# A nanobody against a bacterial RNA-binding protein

A leucine on a strand near the target's N terminus lay at the centre of this site, where the nanobody's framework, CDR2 and CDR3 all met. The target was a bacterial RNA-binding protein, or possibly one domain of it. All structures and outcomes here were computed, and none was checked by experiment.

Target sequence: MNANFLEGTFQLRSDYIPLCDLLKICDIAETGGEAGLLIIDGEVMVDGEVELRKRAKIRAGQVVSGDGFRIHIAPAP

Starting nanobody: QVQLVETGGGLVQPGGSLRLSCTASGFILGEKTMNWVRQAPGKGLEWLSLISGVLTGISYADSVKGRFTISRDNAKNTLYLQMNSLQPDDTAVYFCARRRFYSRRSSDFGLTHWGQGTQVTVSS

Modelled complex:
């Protein structure tokens, strides 16, 4: 595959992580403002559907994706 | 304040190996998705590899898979590219870089910070 594509697994620290925080910690966005713009602009999908809520709670078993990334969410240990 | 400095390039014969280094300052390299790209003479940028900060992912372009290995040393804030089985087609300036995923249009793969590059020349 020649695509510049980030795919991996994020292990939760608790029951959930807010979407904007997930984008920051995974280095999809550098700041909360950038994360928010990505979300509001419809660039982020959760389980295949566009998510526009910056604070959407992301839980184990979900998949967060966009152009150039796909993040699988694993439960806290 | 963000600075990336590539080193380790040079002249090598076909079949040879080199290890490139990229030392970061102004940020914690291990927290960021880092990339290697190259530009051959008269050609556009070619993406080679990435390593994620917090995710369990490493990716390679098909052209280098099996020959190149990306890694990092967090204690030294340094990214590496081990290049084996080098061929003349690998001749290029090599850059390490960070990527922005929020980019609607980019001929540079959304890369936002990169160094000056290091020259690798593969020739008999």
């Amino acid at each position: 595959m020649n695509a510049n594509f980030l795919e991996g697994t994020f292990q939760l620290r608790s029951d959930y992580i807010p979407l904007c925080d997930l984008l920051k910690i995974c280095d999809i966005a550098e700041t909360g403002g950038e994360a928010g713009l990505l979300i509001i602009d419809g660039e982020v999908m959760v389980d295949g559907e566009v998510e526009l809520r910056k604070r959407a709670k992301i839980r184990a078993g979900q998949v967060v994706s966009g152009d150039g990334f796909r993040i699988h969410i694993a439960p806290a240990p | 304040q963000v600075q990336l400095v590539e080193t380790g390039g040079g002249l090598v014969q076909p079949g040879g190996s080199l290890r490139l280094s990229c030392t970061a300052s102004g940020f914690i390299l291990g927290e960021k998705t880092m990339n290697w790209v190259r530009q051959a003479p008269g050609k556009g940028l070619e993406w080679l590899s990435l390593i994620s900060g917090v995710l369990t992912g490493i990716s390679y372009a098909d052209s280098v898979k099996g020959r190149f290995t990306i890694s990092r040393d967090n204690a030294k804030n340094t990214l590496y590219l081990q290049m084996n089985s080098l061929q003349p087609d690998d001749t290029a300036v090599y850059f390490c870089a960070r990527r922005r995923f929020y980019s609607r249009r980019s001929s540079d793969f959304g890369l936002t910070h990169w160094g000056q590059g290091t020259q690798v020349t593969v020739s008999s």

Numbering is sequential along each chain and follows no antibody scheme.

That leucine, L6, shared a largely nonpolar patch with the target's F10, C26, I28, F69 and I71, covered by the binder's L50, L55 and F101. Around it, the binder's K32, R98, R100 and R104 formed salt bridges with the target's D27, E30, E34 and D41, respectively.

## CDR2 along the N-terminal strand

The first design, G57M/S103R, left predicted affinity about where it started. M57 lay against the target's L6, where the glycine had only grazed E7, and R103 gave a previously unengaged position a salt bridge to the target's D41. The binder's S59 lost its hydrogen bond to the backbone of target F5, perhaps offsetting those gains. The starting nanobody remained the running best.

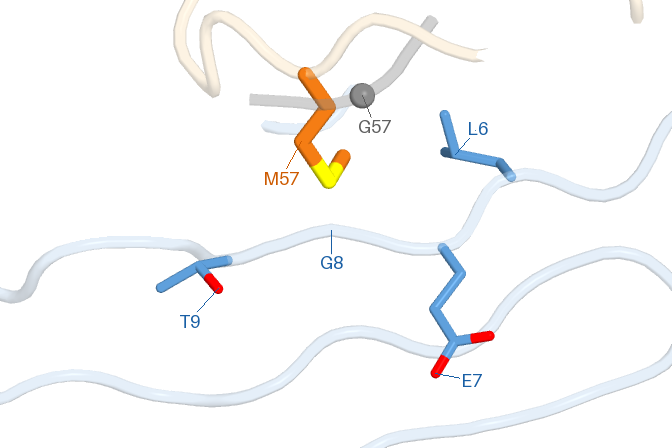
G57M, with the old residue in gray, the new side chain in orange and the target's L6, E7, G8 and T9 in blue. Only one of the repeated predictions is pictured each time, with dashes for its possible hydrogen bonds; a bond that most other predictions lack is treated as absent in the text.

S52G came out ahead in the prediction and became the running best. Serine and glycine alike only brushed the target's L6, and the binder's V54 lost contact with target C26, so the contacts did not explain the gain. Glycine may have let CDR2 adopt a more comfortable backbone conformation.

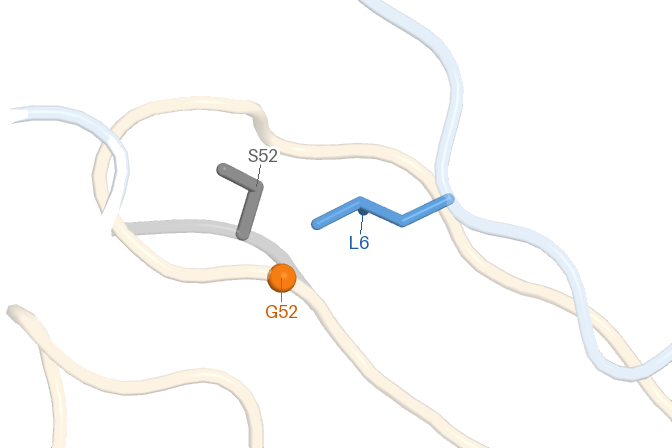
S52G beside the target's L6.

## CDR3, CDR1 and the acidic rim

With R100G/Y102L, predicted affinity fell. In the running best, R100 bridged to the target's E30 and E34, while Y102 rested on E34 and L37. The variant could not be placed reliably, and the two CDR3 replacements could not be separated here, though a glycine might have made the loop too mobile.

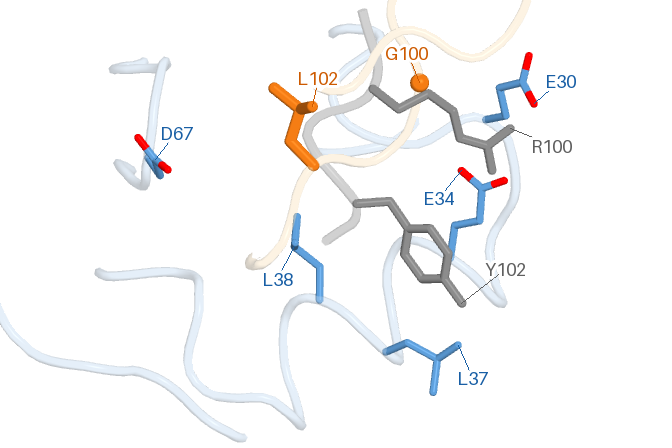
R100G/Y102L laid onto the earlier design's pose, with the target's E30, E34, L37, L38 and D67.

K32Y/Y102L came out far behind in the prediction. It removed the CDR1 lysine lying against the target's D27, along with the tyrosine that met E34 and L37. No dependable pose emerged, but exchanging a flexible cation for a bulky neutral ring beside an aspartate was one plausible cost.

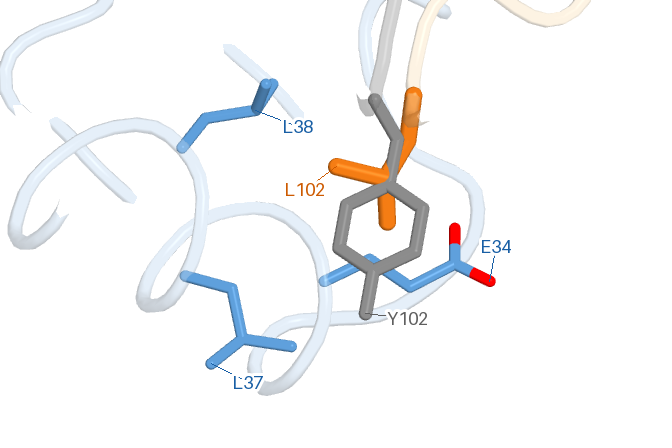
Y102L with the target's E34, L37 and L38.

## The nonpolar patch and its edges

Predicted affinity dropped with F101M/S107T. The binder's F101 had fitted among the target's L6, I28, G68 and F69; methionine kept all but G68, and the neighbouring Y102 came away from target E34 and L37. Position 107 made no lasting contact with either side chain. The likelier cause was therefore a flexible chain filling the space less well than a flat ring.

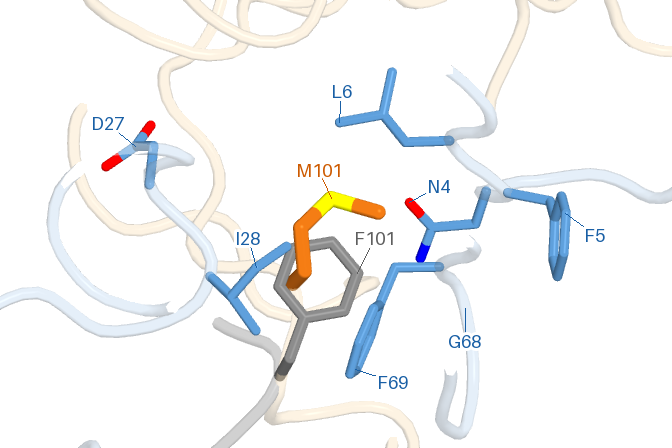
F101M among target residues including L6, I28, G68 and F69.

L55S/R98H sent predicted affinity down sharply. L55 in CDR2 had reached the target's L6, G8, C26 and I71, and R98 in CDR3 had paired with D27 and E30. Serine would cover little of that nonpolar surface, and histidine is mostly uncharged, but without a trustworthy pose the loss could not be assigned to either.

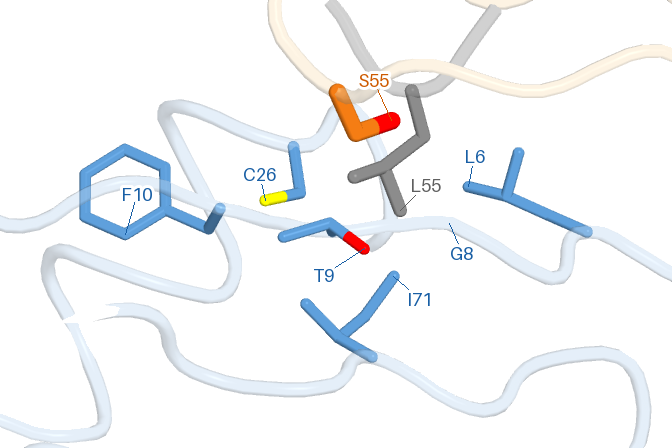
L55S facing the target's L6, G8, T9, F10, C26 and I71.

G57E/R98K finished behind the running best in the prediction. E57 pressed against the target's L6 and E7, which glycine had hardly reached, and K98 kept the salt bridge to E30 but not to D27. The binder also lost the S59 hydrogen bond and the bridges from R100 to target E30 and from R104 to target D41. An acid beside E7 and lysine's shorter reach could both have contributed.

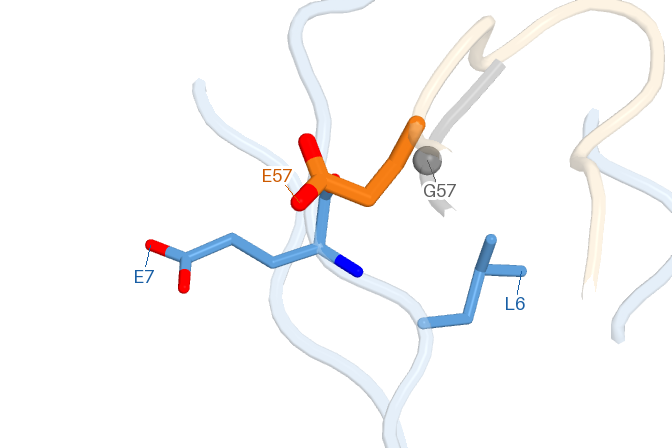
G57E next to the target's L6 and E7.

The single replacement K32H lowered predicted affinity. Lysine had lain against the target's D27, whereas the histidine variant had no reliable placement. This time the loss belonged to position 32 alone, suggesting that a long, positive side chain suited this acidic edge better than a ring.

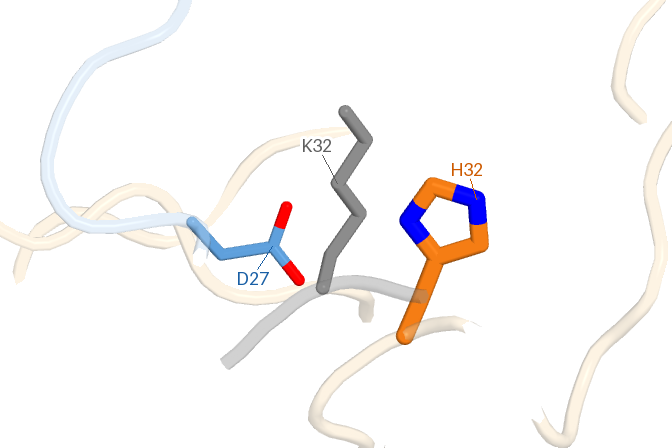
K32H beside the target's D27.

R99Y/T112S came out behind in the prediction. R99 in CDR3 had hydrogen-bonded to the backbone and side chain of the target's N4; tyrosine instead leaned on N4 and L6. The binder's L50, F101 and R104 lost their respective contacts with target N4, L6 and D41. Position 112 had no steady contact before or after, so the likely explanation was a ring that gave up hydrogen bonds and crowded its neighbours.

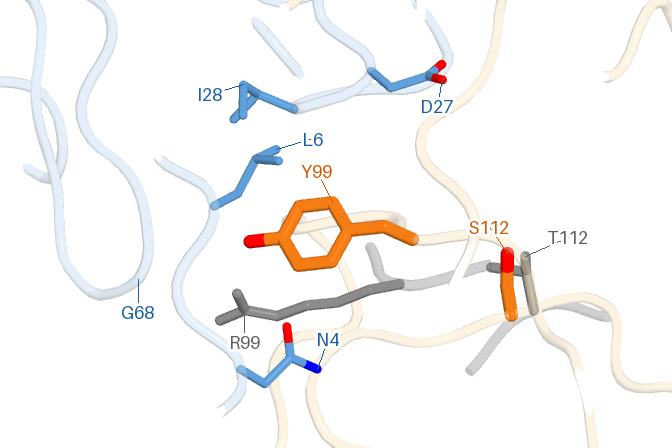
R99Y/T112S, with the old binder laid onto the new pose, near the target's N4, L6, D27, I28 and G68.

## CDR3 at the E34 helix and nearby loop

Predicted affinity rose with R100N/Y102L, and both replacements joined S52G in the running best. N100 gave up arginine's salt bridges to the target's E30 and E34 and only skimmed E34, while L102 met E34 and L38 in place of tyrosine's E34 and L37. Those bridges were evidently dispensable in this setting. The design differed from R100G/Y102L only at position 100, so asparagine outperformed glycine there, possibly by restraining the loop. Whether leucine helped in itself remained open.

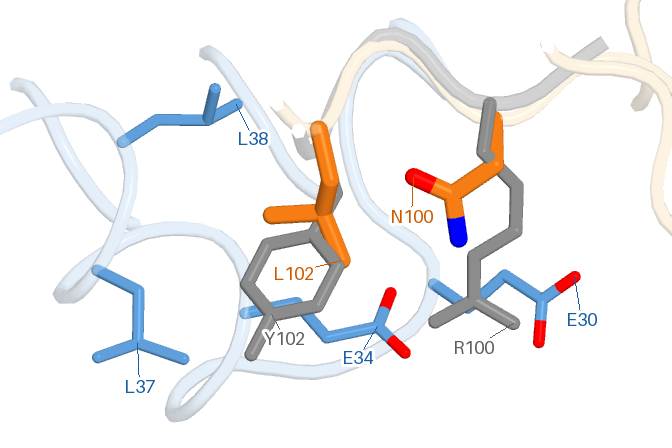
R100N/Y102L with the target's E30, E34, L37 and L38.

R98H/S103T came out about level in the prediction and was not kept. Histidine traded arginine's salt bridge with the target's E30 for hydrogen bonds and close contact with D27 and E30, while position 103 stayed unengaged. The binder's R104 gained contacts with target N4, D67 and G68. The tolerance of histidine here pointed to L55S as the main liability in L55S/R98H, although the background had since changed.

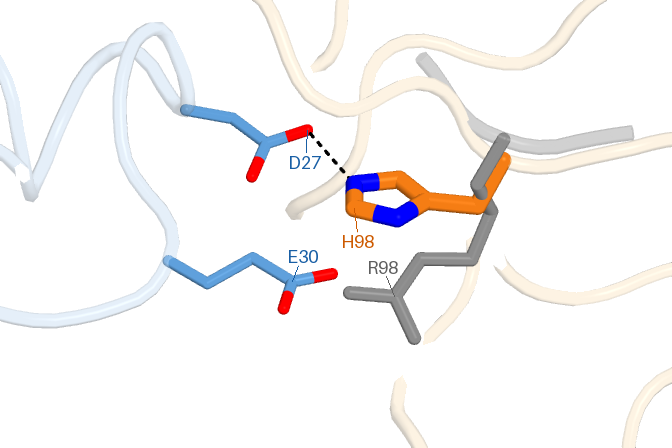
R98H facing the target's D27 and E30.

## The N-terminal strand and the centre of the site

G57S made no appreciable difference to predicted affinity, so glycine stayed. Serine turned a glancing approach to the target's L6 and E7 into a hydrogen bond with the E7 backbone. Elsewhere the binder mostly swapped interactions: S59 moved its hydrogen bond from target F5 to A3, and R98 took over the D27 salt bridge from K32.

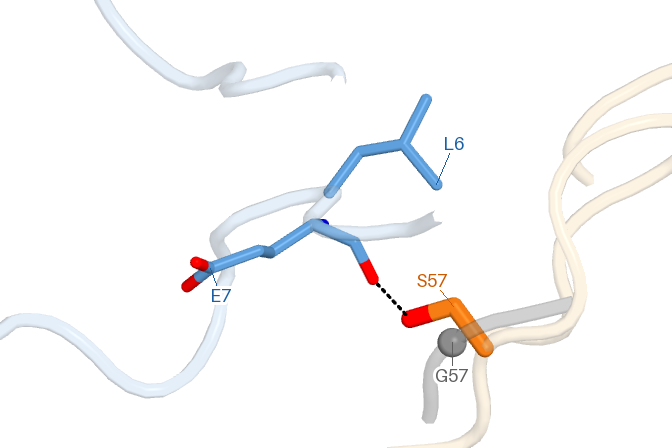
G57S alongside the target's L6 and E7.

L55I/R99Q moved ahead in the prediction and was carried forward. Isoleucine kept leucine's contacts with the target's L6, T9, F10, C26 and I71, dropping only G8. Q99 hydrogen-bonded to the side chain of target N4, where arginine had held the backbone, and the binder's F109 newly settled against N4 and bonded to it through its own backbone. A smaller polar residue at 99 may have made room for this, though neither replacement was tested alone.

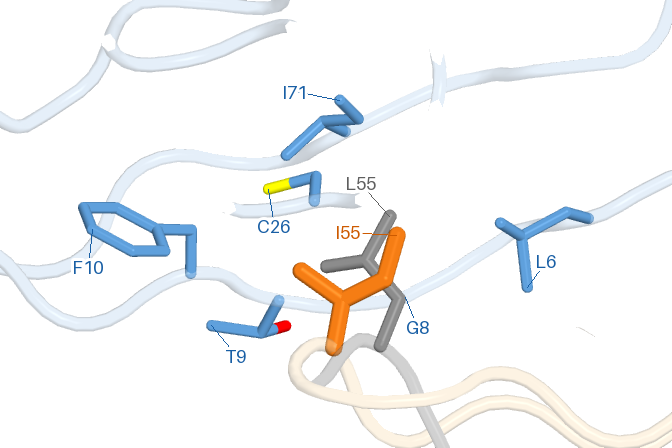
L55I among the target's L6, G8, T9, F10, C26 and I71.

With L50F/F101R, predicted affinity fell steeply. The framework residue L50 had lain along the target's N4, F5 and L6, and F101 had covered L6, I28, G68 and F69. The variant yielded no credible pose. Extra bulk against the strand, a charge in the nonpolar patch, or both could have been responsible.

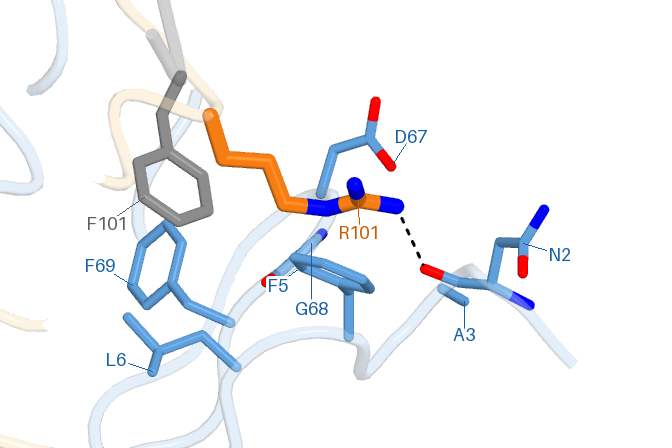
F101R near target residues including L6, D67, G68 and F69.

I55L/F101D trailed the running best in the prediction. The restored leucine covered much the same surface as isoleucine, but D101 lost all of phenylalanine's contacts, touching the target's A29 and sitting near the like charge of E34. The binder's K32, R98 and L102 also lost contacts, although T33 and T56 gained some. Since leucine had served at 55 in earlier designs, aspartate seemed the larger problem.

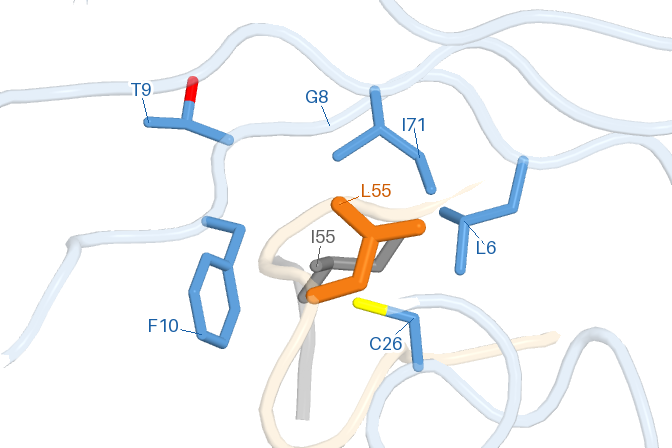
I55L with the target's L6, G8, T9, F10, C26 and I71.

## CDR1 and CDR2 around C26 and D27

T33A/V54T reduced predicted affinity. The backbone hydrogen bond from T33 to the target's D27 disappeared, leaving alanine only faintly in touch with L6 and D27. V54 had rested on target F10 and I25; threonine met I25 and C26 and hydrogen-bonded to the I25 backbone. That bond apparently did not repay the losses, which included the contacts of I55 with target T9 and I71 and the packing of F109 against N4.

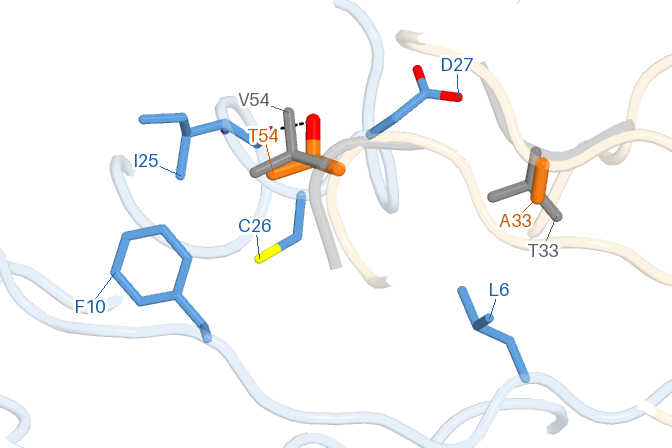
T33A/V54T by the target's L6, F10, I25, C26 and D27.

T33H/T56L came out behind in the prediction. In place of threonine's backbone bond to the target's D27, H33 lay against L6 and D27 and hydrogen-bonded to the backbones of C26 and D27. L56 lost threonine's slight contact with target T9. The binder's V54 shifted from target F10 and I25 to C26, and I55 left T9, suggesting that the gains in CDR1 came with a poorer seating of CDR2.

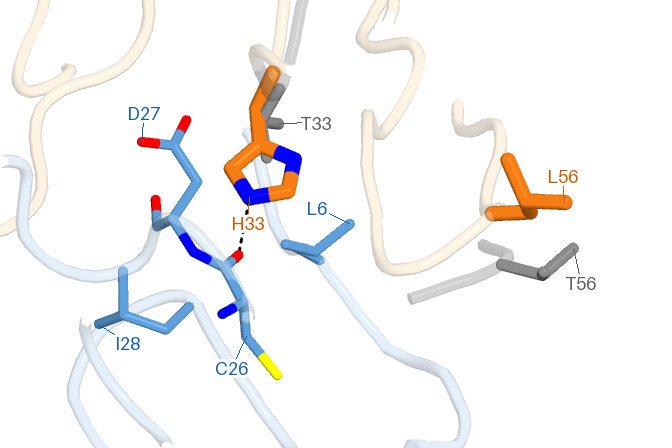
T33H/T56L with the target's L6, C26, D27 and I28.

## The interface as a whole

The best design overall was S52G/L55I/R99Q/R100N/Y102L. It came out far ahead of the start in the prediction, with moderate confidence in its modelled interface.

Final nanobody: QVQLVETGGGLVQPGGSLRLSCTASGFILGEKTMNWVRQAPGKGLEWLSLIGGVITGISYADSVKGRFTISRDNAKNTLYLQMNSLQPDDTAVYFCARQNFLSRRSSDFGLTHWGQGTQVTVSS

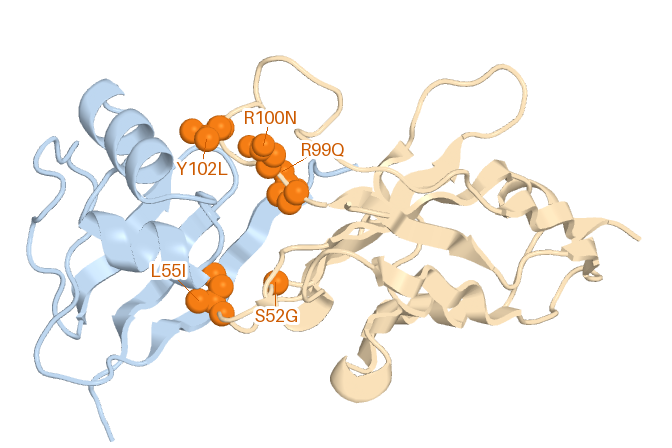
The whole final complex, with the target in pale blue, the binder in pale orange and side chains that differ from the start as orange spheres.

The predictions favored a binder that surrounded the target's L6 with nonpolar side chains: leucine at 50, isoleucine or leucine at 55 and phenylalanine at 101, with valine at 54 extending the cover to F10 and I25. Glycine was preferred to serine at 52. At the rim they favored K32 and T33 against the target's D27, and arginine or histidine at 98 facing E30. Glutamine at 99, introduced with I55, joined F109 in holding the target's N4, while N100 and L102 together suited the helix bearing E34 and L38.

The predictions went against designs with serine at 55, a charge or methionine at 101, a ring at 32, 33, 50 or 99, or glycine at 100, though most of these were seen only alongside another replacement. Designs that added contacts at 57 brought no gain, and extra salt bridges or hydrogen bonds were a poor guide to predicted affinity. The favored designs kept the nonpolar centre covered and made modest changes around it.